Reading the interface between a minibinder and an HxlR family regulator

The target is an HxlR family transcriptional regulator from Pseudomonadota, one of a group of bacterial DNA-binding proteins.

Target sequence: MPGKVDNVFFADCAARSFFDQVANKWSVMILTVLEEKPTRFNEFMRRLEGITHKALTQALRRLERNGLISRRVLATSPVAVEYSITDLGRTLQVPFGAVYEWAINHLRHIEEAQENYDARANT

The site has a helical side and a strand side. The helical side includes the target's Phe41, Asn42, Met45, Arg46 and His53, with Arg40 in an adjoining loop. On the other side, strands carrying Arg71, Arg72, Val73, Ala80, Val81 and Tyr83 are joined by a loop running from Ala75 to Val79.

The binder is a 94-residue minibinder with this starting sequence: SSYEKGDVTLDDARTLIKNLYKEFSAYVEKAAKEPPSEELRDELIERRETIAMFLEVAQLHKKDPKYQGDKKEINAQIKLLKKMLAVADYMYNN

This is the structural model for those sequences.
């Protein structure tokens, strides 16, 4: 369609659906933890302060469904489950890490903008 | 070994589920006798996630037309895992 603006993201676009599932703070943090080492569920609970077990379960399932992490059973006593980042997951961790670093480096400016916005909303 | 990575046979899965049940039962008895603690809560959470993973895989096997295991056994395993998960969820919320 000549002349059409191609900057619209359609709701049924596969890339949009992917981002809806994994472009969130828990996914970023999970991949960061797993970049260090394979990790068990309760360690995620300790390291991701404020996450509920339901939210963690859902985030892990979405990441696994999209091929970004895998899990395996450890035939230990007790039996346990361990999560690992996949090669595909490592490729996503690079841009996710960059976004996280950007946010940290600009946090003061972002907070000032939020405060200014909130002040106008109260008038 | 990995239950989902093909390193675990159907017979191995049976043994792992039996061990999981025994271990969770022992945990429940321990948690009933001890005062609440973060260590007990952390252990509950990890055991719950392990149970949930086994249930998810068992349900996938049941749906798989190429699954060659005993259908009566997988149904029994799913029933057991669901009961264990319900107990874990109750303990987590109470």
């Amino acid at each position: 369609m000549p002349g059409k603006v191609d900057n619209v993201f359609f709701a049924d676009c596969a890339a949009r659906s992917f981002f809806d599932q994994v472009a969130n703070k828990w996914s970023v943090m999970i991949l960061t933890v797993l970049e260090e080492k394979p990790t068990r569920f309760n360690e995620f609970m300790r390291r991701l302060e404020g996450i509920t077990h339901k939210a963690l379960t859902q985030a892990l399932r979405r990441l696994e469904r999209n091929g970004l992490i895998s899990r395996r059973v450890l035939a230990t006593s007790p039996v346990a489950v361990e999560y690992s980042i996949t090669d595909l997951g490592r490729t996503l961790q690079v841009p996710f890490g960059a976004v996280y670093e950007w946010a940290i480096n600009h946090l003061r400016h972002i907070e000032e903008a939020q405060e200014n916005y909130d002040a106008r909303a109260n008038t | 070994s990995s239950y989902e990575k093909g390193d675990v046979t159907l017979d191995d899965a049976r043994t792992l589920i039996k061990n999981l049940y025994k271990e969770f039962s022992a945990y429940v008895e321990k948690a009933a006798k001890e005062p609440p603690s973060e260590e007990l809560r952390d252990e509950l959470i990890e055991r719950r996630e392990t149970i949930a993973m086994f249930l998810e895989v068992a349900q996938l096997h049941k749906k798989d037309p190429k699954y060659q295991g005993d259908k009566k056994e997988i149904n029994a395993q799913i029933k057991l895992l669901k009961k264990m998960l319900a107990v874990a969820d109750y303990m987590y919320n109470n």

Its second helix supplies most of the starting interface, with additions from the first and third helices and the N-terminal loop. In each round, a script makes one swap in the incumbent, meaning the best design so far. Every structure and binding outcome here comes from computation rather than experiment.

Round 1. Does E46W make the binder stickier to the target? Result: No, it is predicted to be less sticky. The binder's Glu46, on the second helix, forms a salt bridge with the target's Arg40. With tryptophan there, the complex cannot be modelled reliably, so there are no new contacts to read. Losing the charge and adding a large ring are both plausible causes. The starting design remains the incumbent.

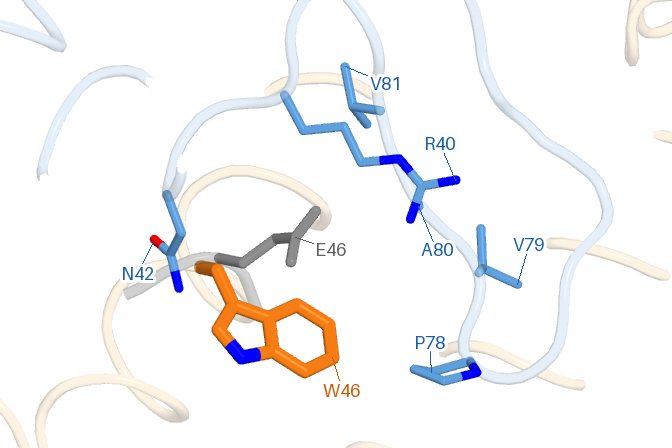
The E46W swap, with the old side chain in gray, the new one in orange, and target residues including Arg40, Asn42 and Val79 in blue. These views use one predicted model apiece and draw its polar contacts as dashes; some don't hold up in repeat predictions, and the text doesn't count them.

Round 2. With E46D, does the binder become less sticky toward the target? Result: No, it is predicted to become far stickier. Aspartate keeps the negative charge on a side chain one carbon shorter. In place of the salt bridge, Asp46 rests against the target's Arg40 and Asn42 and hydrogen bonds to both the backbone and the side chain of Asn42. The shorter reach seems to suit this spot at the start of a target helix. Elsewhere, the binder's Ser1 and Tyr3 gain backbone-to-backbone hydrogen bonds with the target's Ala75 and Val73, and its Glu4 meets the target's Arg72, while its Glu49 loses a hydrogen bond to the target's Thr57. E46D is carried forward in the new incumbent.

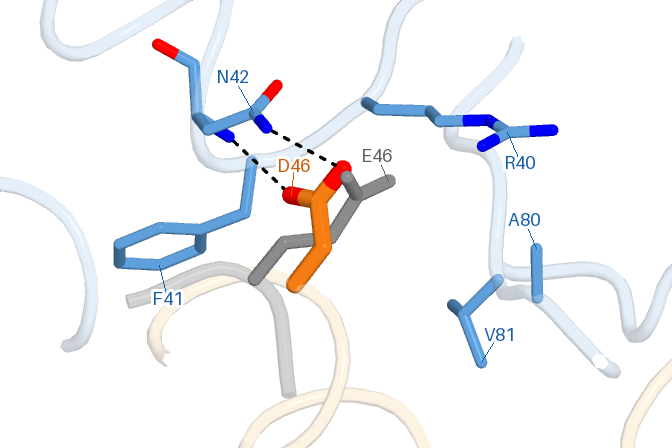
The E46D swap beside the target's Arg40, Phe41 and Asn42.

Round 3. Does M53Q hurt binding? Result: Yes, it hurts predicted binding badly. The binder's Met53, on the second helix, lies across the target's strands, touching Arg71, Arg72, Val73 and Val81. Glutamine still reaches Arg71 and Val81, and adds a hydrogen bond to Arg71, but lets go of Arg72 and Val73. Among other shifts, the binder's Glu4 leaves the target's Arg72 and its Lys5 loses a salt bridge to the target's Glu64. A polar amide is probably a poor substitute for methionine on a surface made of valines and arginine stems.

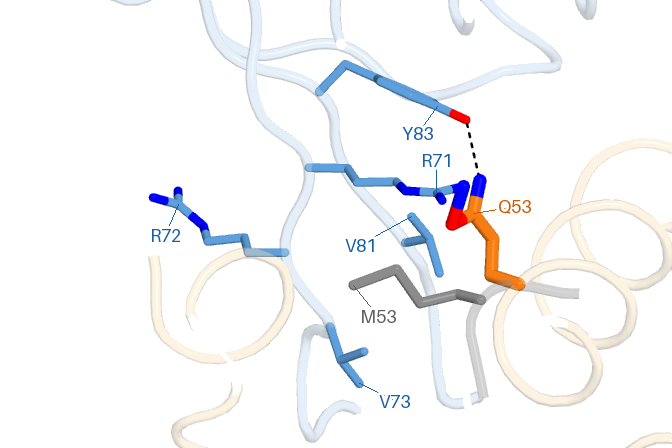
The M53Q swap with the target's Arg71, Arg72, Val73, Val81 and Tyr83.

Round 4. Given R47Y, would the binder hold onto the target more firmly? Result: No, its modelled hold is far less firm. The binder's Arg47, also on the second helix, leans on the target's Pro78, and tyrosine does the same. The visible losses are in the binder's N-terminal loop, where Ser1 and Tyr3 give up their backbone hydrogen bonds and Glu4 parts from the target's Arg72. The local contacts do not explain why those changes follow.

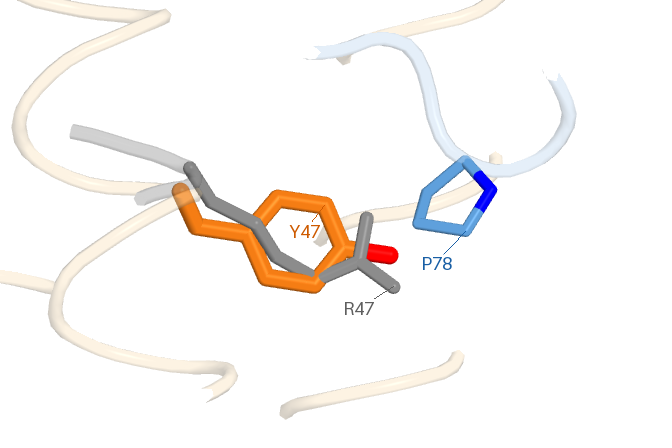
The R47Y swap next to the target's Pro78.

Round 5. Were the binder to carry T50I, how would it fare against the incumbent? Result: Worse, according to the prediction. The binder's Thr50, in the middle of the second helix, sits against the target's Val79, Ala80 and Val81. Isoleucine touches the same residues and might seem a natural match for so greasy a patch. However, the binder's Arg47 loses contact with the target's Pro78, and its Met53 with the target's Arg72. The extra bulk may nudge these neighbors away from the surface.

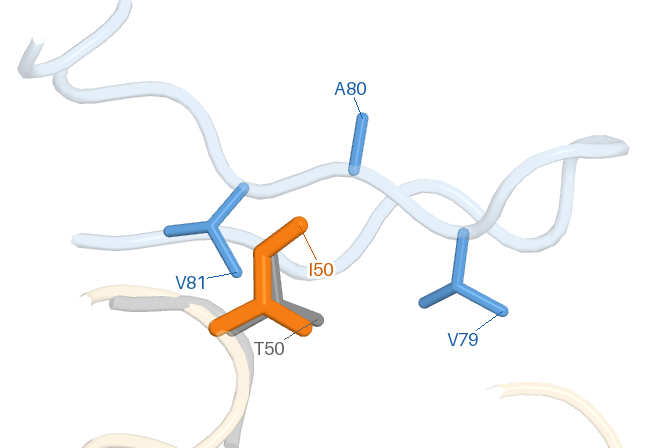
The T50I swap with the target's Val79, Ala80 and Val81.

Round 6. Does E49M make the binder stickier? Result: No, it is computed to be much less sticky. In the incumbent, Glu49 on the second helix lies against the target's Phe41. Methionine often pairs well with aromatic rings, yet this variant finds no dependable placement on the target. The carboxylate may matter in a site rich in arginine, although the Phe41 contact alone does not account for the drop.

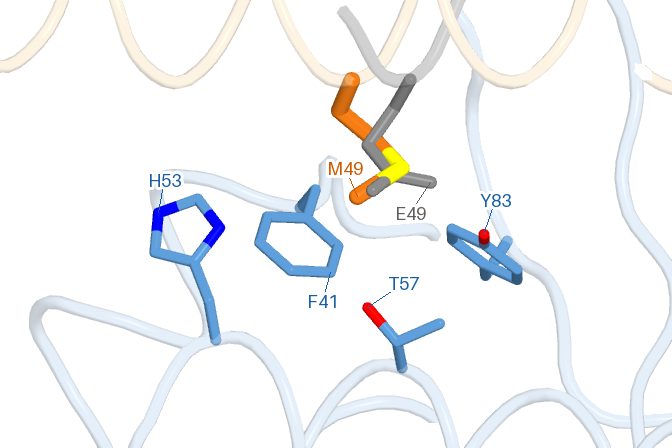
The E49M swap among the target's Phe41, His53, Thr57 and Tyr83.

Round 7. With E56K, does the binder become less sticky? Result: Yes, far less sticky in the model. The binder's Glu56, further along the second helix, forms a salt bridge with the target's Arg71 but also sits near the target's like-charged Glu64. The lysine variant yields no trustworthy bound structure. Reversing the charge could relieve the repulsion from Glu64, but it would also turn the attraction to Arg71 into repulsion, which is probably the greater effect.

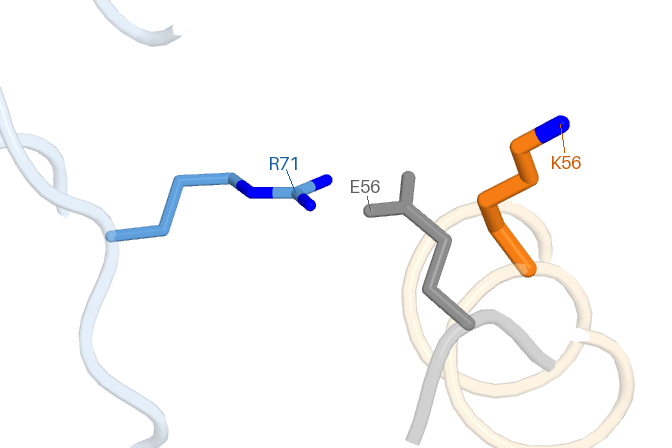
The E56K swap beside the target's Arg71.

Round 8. Does N19L hurt binding? Result: Yes, predicted binding weakens. The binder's Asn19, on the first helix, only grazes the target's Val79, whereas leucine makes real hydrophobic contact with it. At the same time, the binder's Ser1 and Tyr3 lose their backbone hydrogen bonds, and its Lys5 loses the salt bridge to the target's Glu64. The local gain apparently fails to cover the losses elsewhere.

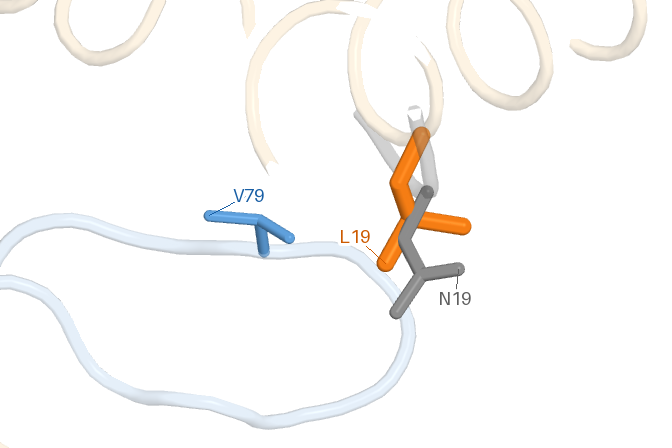
The N19L swap next to the target's Val79.

Round 9. Given F54L, would the binder hold on more firmly? Result: Yes, a firmer hold is predicted. The binder's Phe54, on the second helix, presses against the target's Val73 and Val79, while the smaller leucine just brushes Val73. The gains come in the binder's N-terminal loop: Ser2 makes a backbone hydrogen bond to the target's Arg72 and touches its Leu74, and binder Glu4 forms a salt bridge with that same arginine. The target's Glu64 loses both its salt bridge with binder Lys5 and its unfavorable closeness to binder Glu56. Removing the ring may let the binder settle better along the strand. F54L joins E46D in the new incumbent.

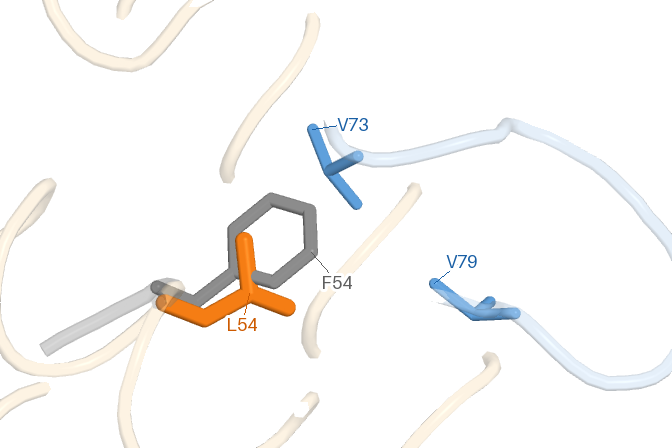
The F54L swap with the target's Val73 and Val79.

Round 10. Were the binder to carry Y92L, how would it compare with the incumbent? Result: It is expected to be on par. The binder's Tyr92, near the end of the third helix, rests on the target's His53, which leucine hardly reaches. That suggests the aromatic contact contributes little. With no gain, the incumbent keeps its tyrosine.

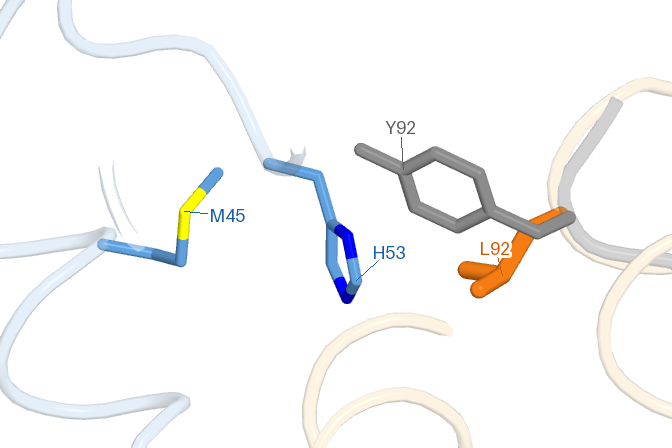
The Y92L swap near the target's Met45 and His53.

Round 11. Does E4M make the binder stickier? Result: No, it is predicted to be about equally sticky. Glu4, in the binder's N-terminal loop, lies along the target's Arg72 and pairs with its charge. Methionine preserves the packing without the salt bridge. Water often weakens charge pairs at the edge of an interface, which may be why this one is dispensable. The swap is not kept.

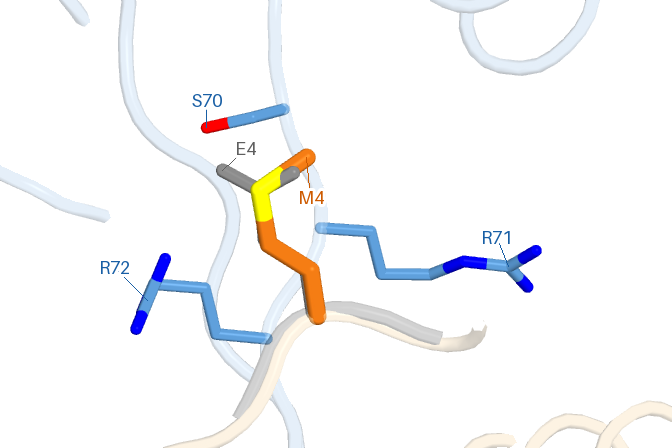
The E4M swap alongside the target's Ser70, Arg71 and Arg72.

Round 12. With I45P, does the binder become less sticky? Result: Yes, its computed stickiness falls sharply. The binder's Ile45, on the second helix, nestles against the target's Phe41, Asn42 and Met45. With proline, the bound arrangement is too uncertain to interpret. Proline lacks the backbone amide hydrogen that a helix relies on, so it probably distorts the main binding helix as well as removing a good hydrophobic contact.

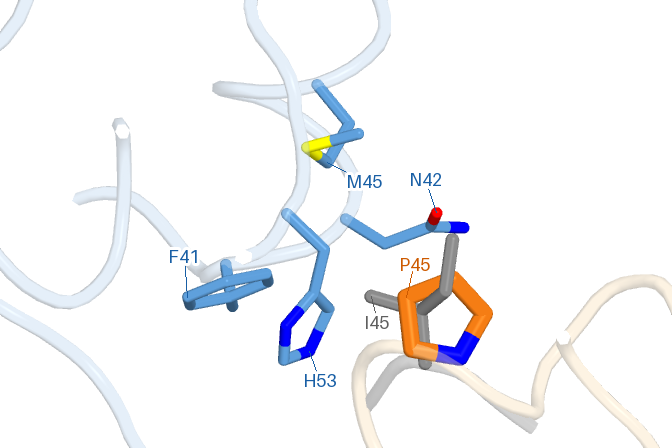
The I45P swap with the target's Phe41, Asn42, Met45 and His53.

Round 13. Does R47Y hurt binding now that the incumbent includes F54L? Result: Yes, it hurts modelled binding, though the gap is smaller than in round 4. Arginine and tyrosine again both touch the target's Pro78, and this time no contacts are lost elsewhere. Changes in the binder's N-terminal loop therefore cannot be the whole story. Arginine's charge or flexibility may matter, but the contacts leave the cause open.

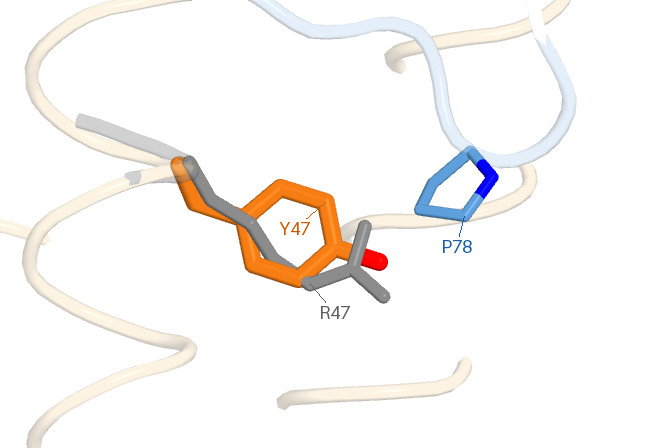
The R47Y swap shown with the target's Pro78.

Round 14. Given Y92E, would the binder hold on more firmly? Result: No, it is predicted to hold about as firmly as before. Like tyrosine, glutamate at this third-helix position lies against the target's His53, and it adds a hydrogen bond to it. Taken with round 10, this points to a tolerant position, where neither less contact nor an extra polar bond counts for much. The incumbent stands.

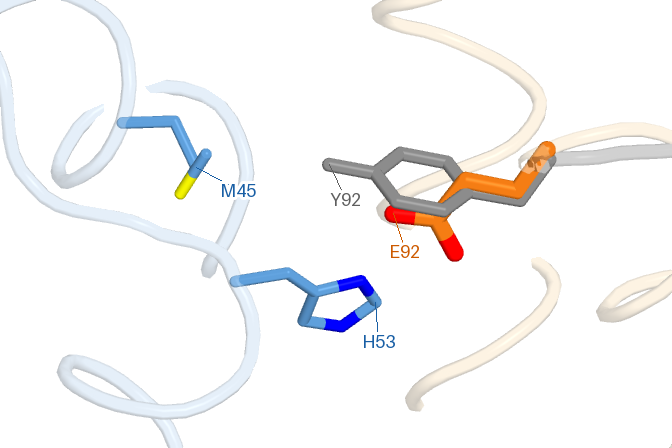
The Y92E swap near the target's Met45 and His53.

Round 15. Were the binder to carry E23Q, how would it fare? Result: It is expected to do worse than the incumbent. The binder's Glu23, on the first helix, touches the target's Pro78 and hydrogen bonds to the backbone of its Val79. Glutamine keeps these contacts, so they do not explain the difference. One possibility is that a charged carboxylate accepts a backbone hydrogen bond more strongly than a neutral amide does.

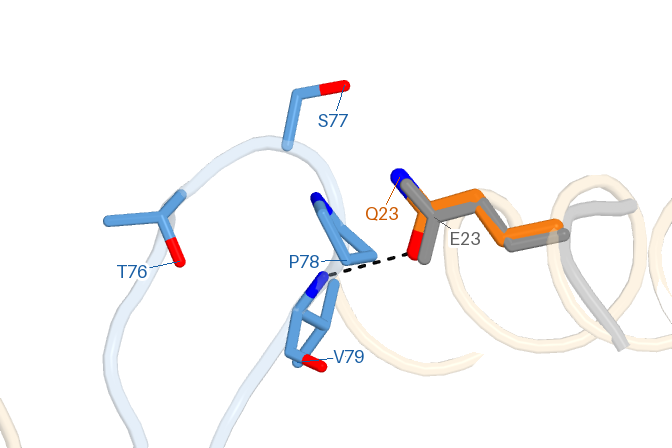
The E23Q swap beside the target's Thr76, Ser77, Pro78 and Val79.

Round 16. Does D46T make the binder stickier? Result: No, it is predicted to be far less sticky. Threonine at this second-helix position keeps a hydrogen bond to the side chain of the target's Asn42, but loses aspartate's bond to the Asn42 backbone and its packing against Arg40 and Asn42. The binder's own Asp42 also loses a backbone hydrogen bond to the target's Asn42, and binder Thr50 trades contact with the target's Ala80 for a hydrogen bond to its Val79 backbone. Since glutamate also trails aspartate and tryptophan trails glutamate, the position seems to call for both a short reach and a carboxylate.

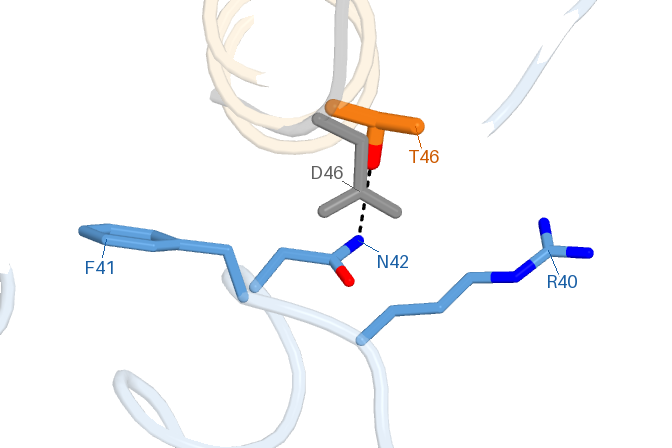
The D46T swap with the target's Arg40, Phe41 and Asn42.

The best design overall is the incumbent from round 9, carrying E46D and F54L. It is predicted to bind far better than the starting design, and its interface is modelled with confidence.

Final sequence: SSYEKGDVTLDDARTLIKNLYKEFSAYVEKAAKEPPSEELRDELIDRRETIAMLLEVAQLHKKDPKYQGDKKEINAQIKLLKKMLAVADYMYNN

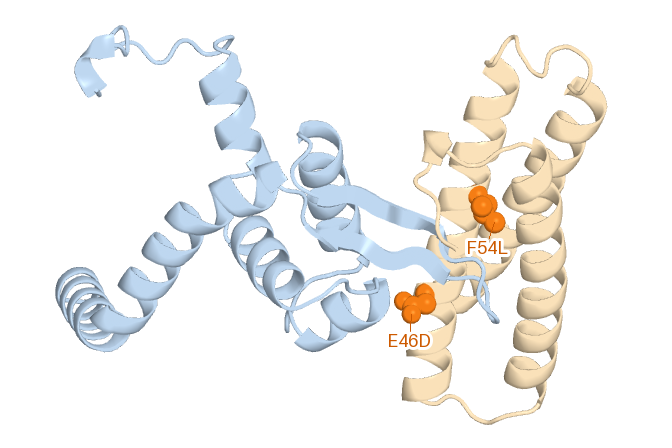
The whole final complex, with the target in pale blue, the binder in pale orange, and the side chains changed by E46D and F54L as orange spheres.

So what does this target want? The predictions favor a binder whose second helix bridges both sides of the site. On the helical side, they favor aspartate at binder position 46 to engage the target's Asn42, and a hydrophobic, helix-compatible residue such as Ile45 against the target's Phe41 and Met45. On the strand side, they favor the binder's compact Thr50 and flexible, nonpolar Met53 over the target's valines, with leucine preferred to phenylalanine at position 54.

They also favor acids at binder positions 49 and 56, both of which pair with the target's Arg71 in the final model, and at position 23, facing the backbone of the target's Val79. The binder's N-terminal backbone bonds to the target's Val73 and Ala75 appear worth preserving, while binder positions 4 and 92 tolerate the side chains tried. The predictions argue against proline at binder position 45, tryptophan or threonine at 46, tyrosine at 47, a polar amide at 53 and a positive charge at 56. Nor do they reward the greasier side chains tried at 19, 49 and 50, even though each faces a nonpolar partner on the target.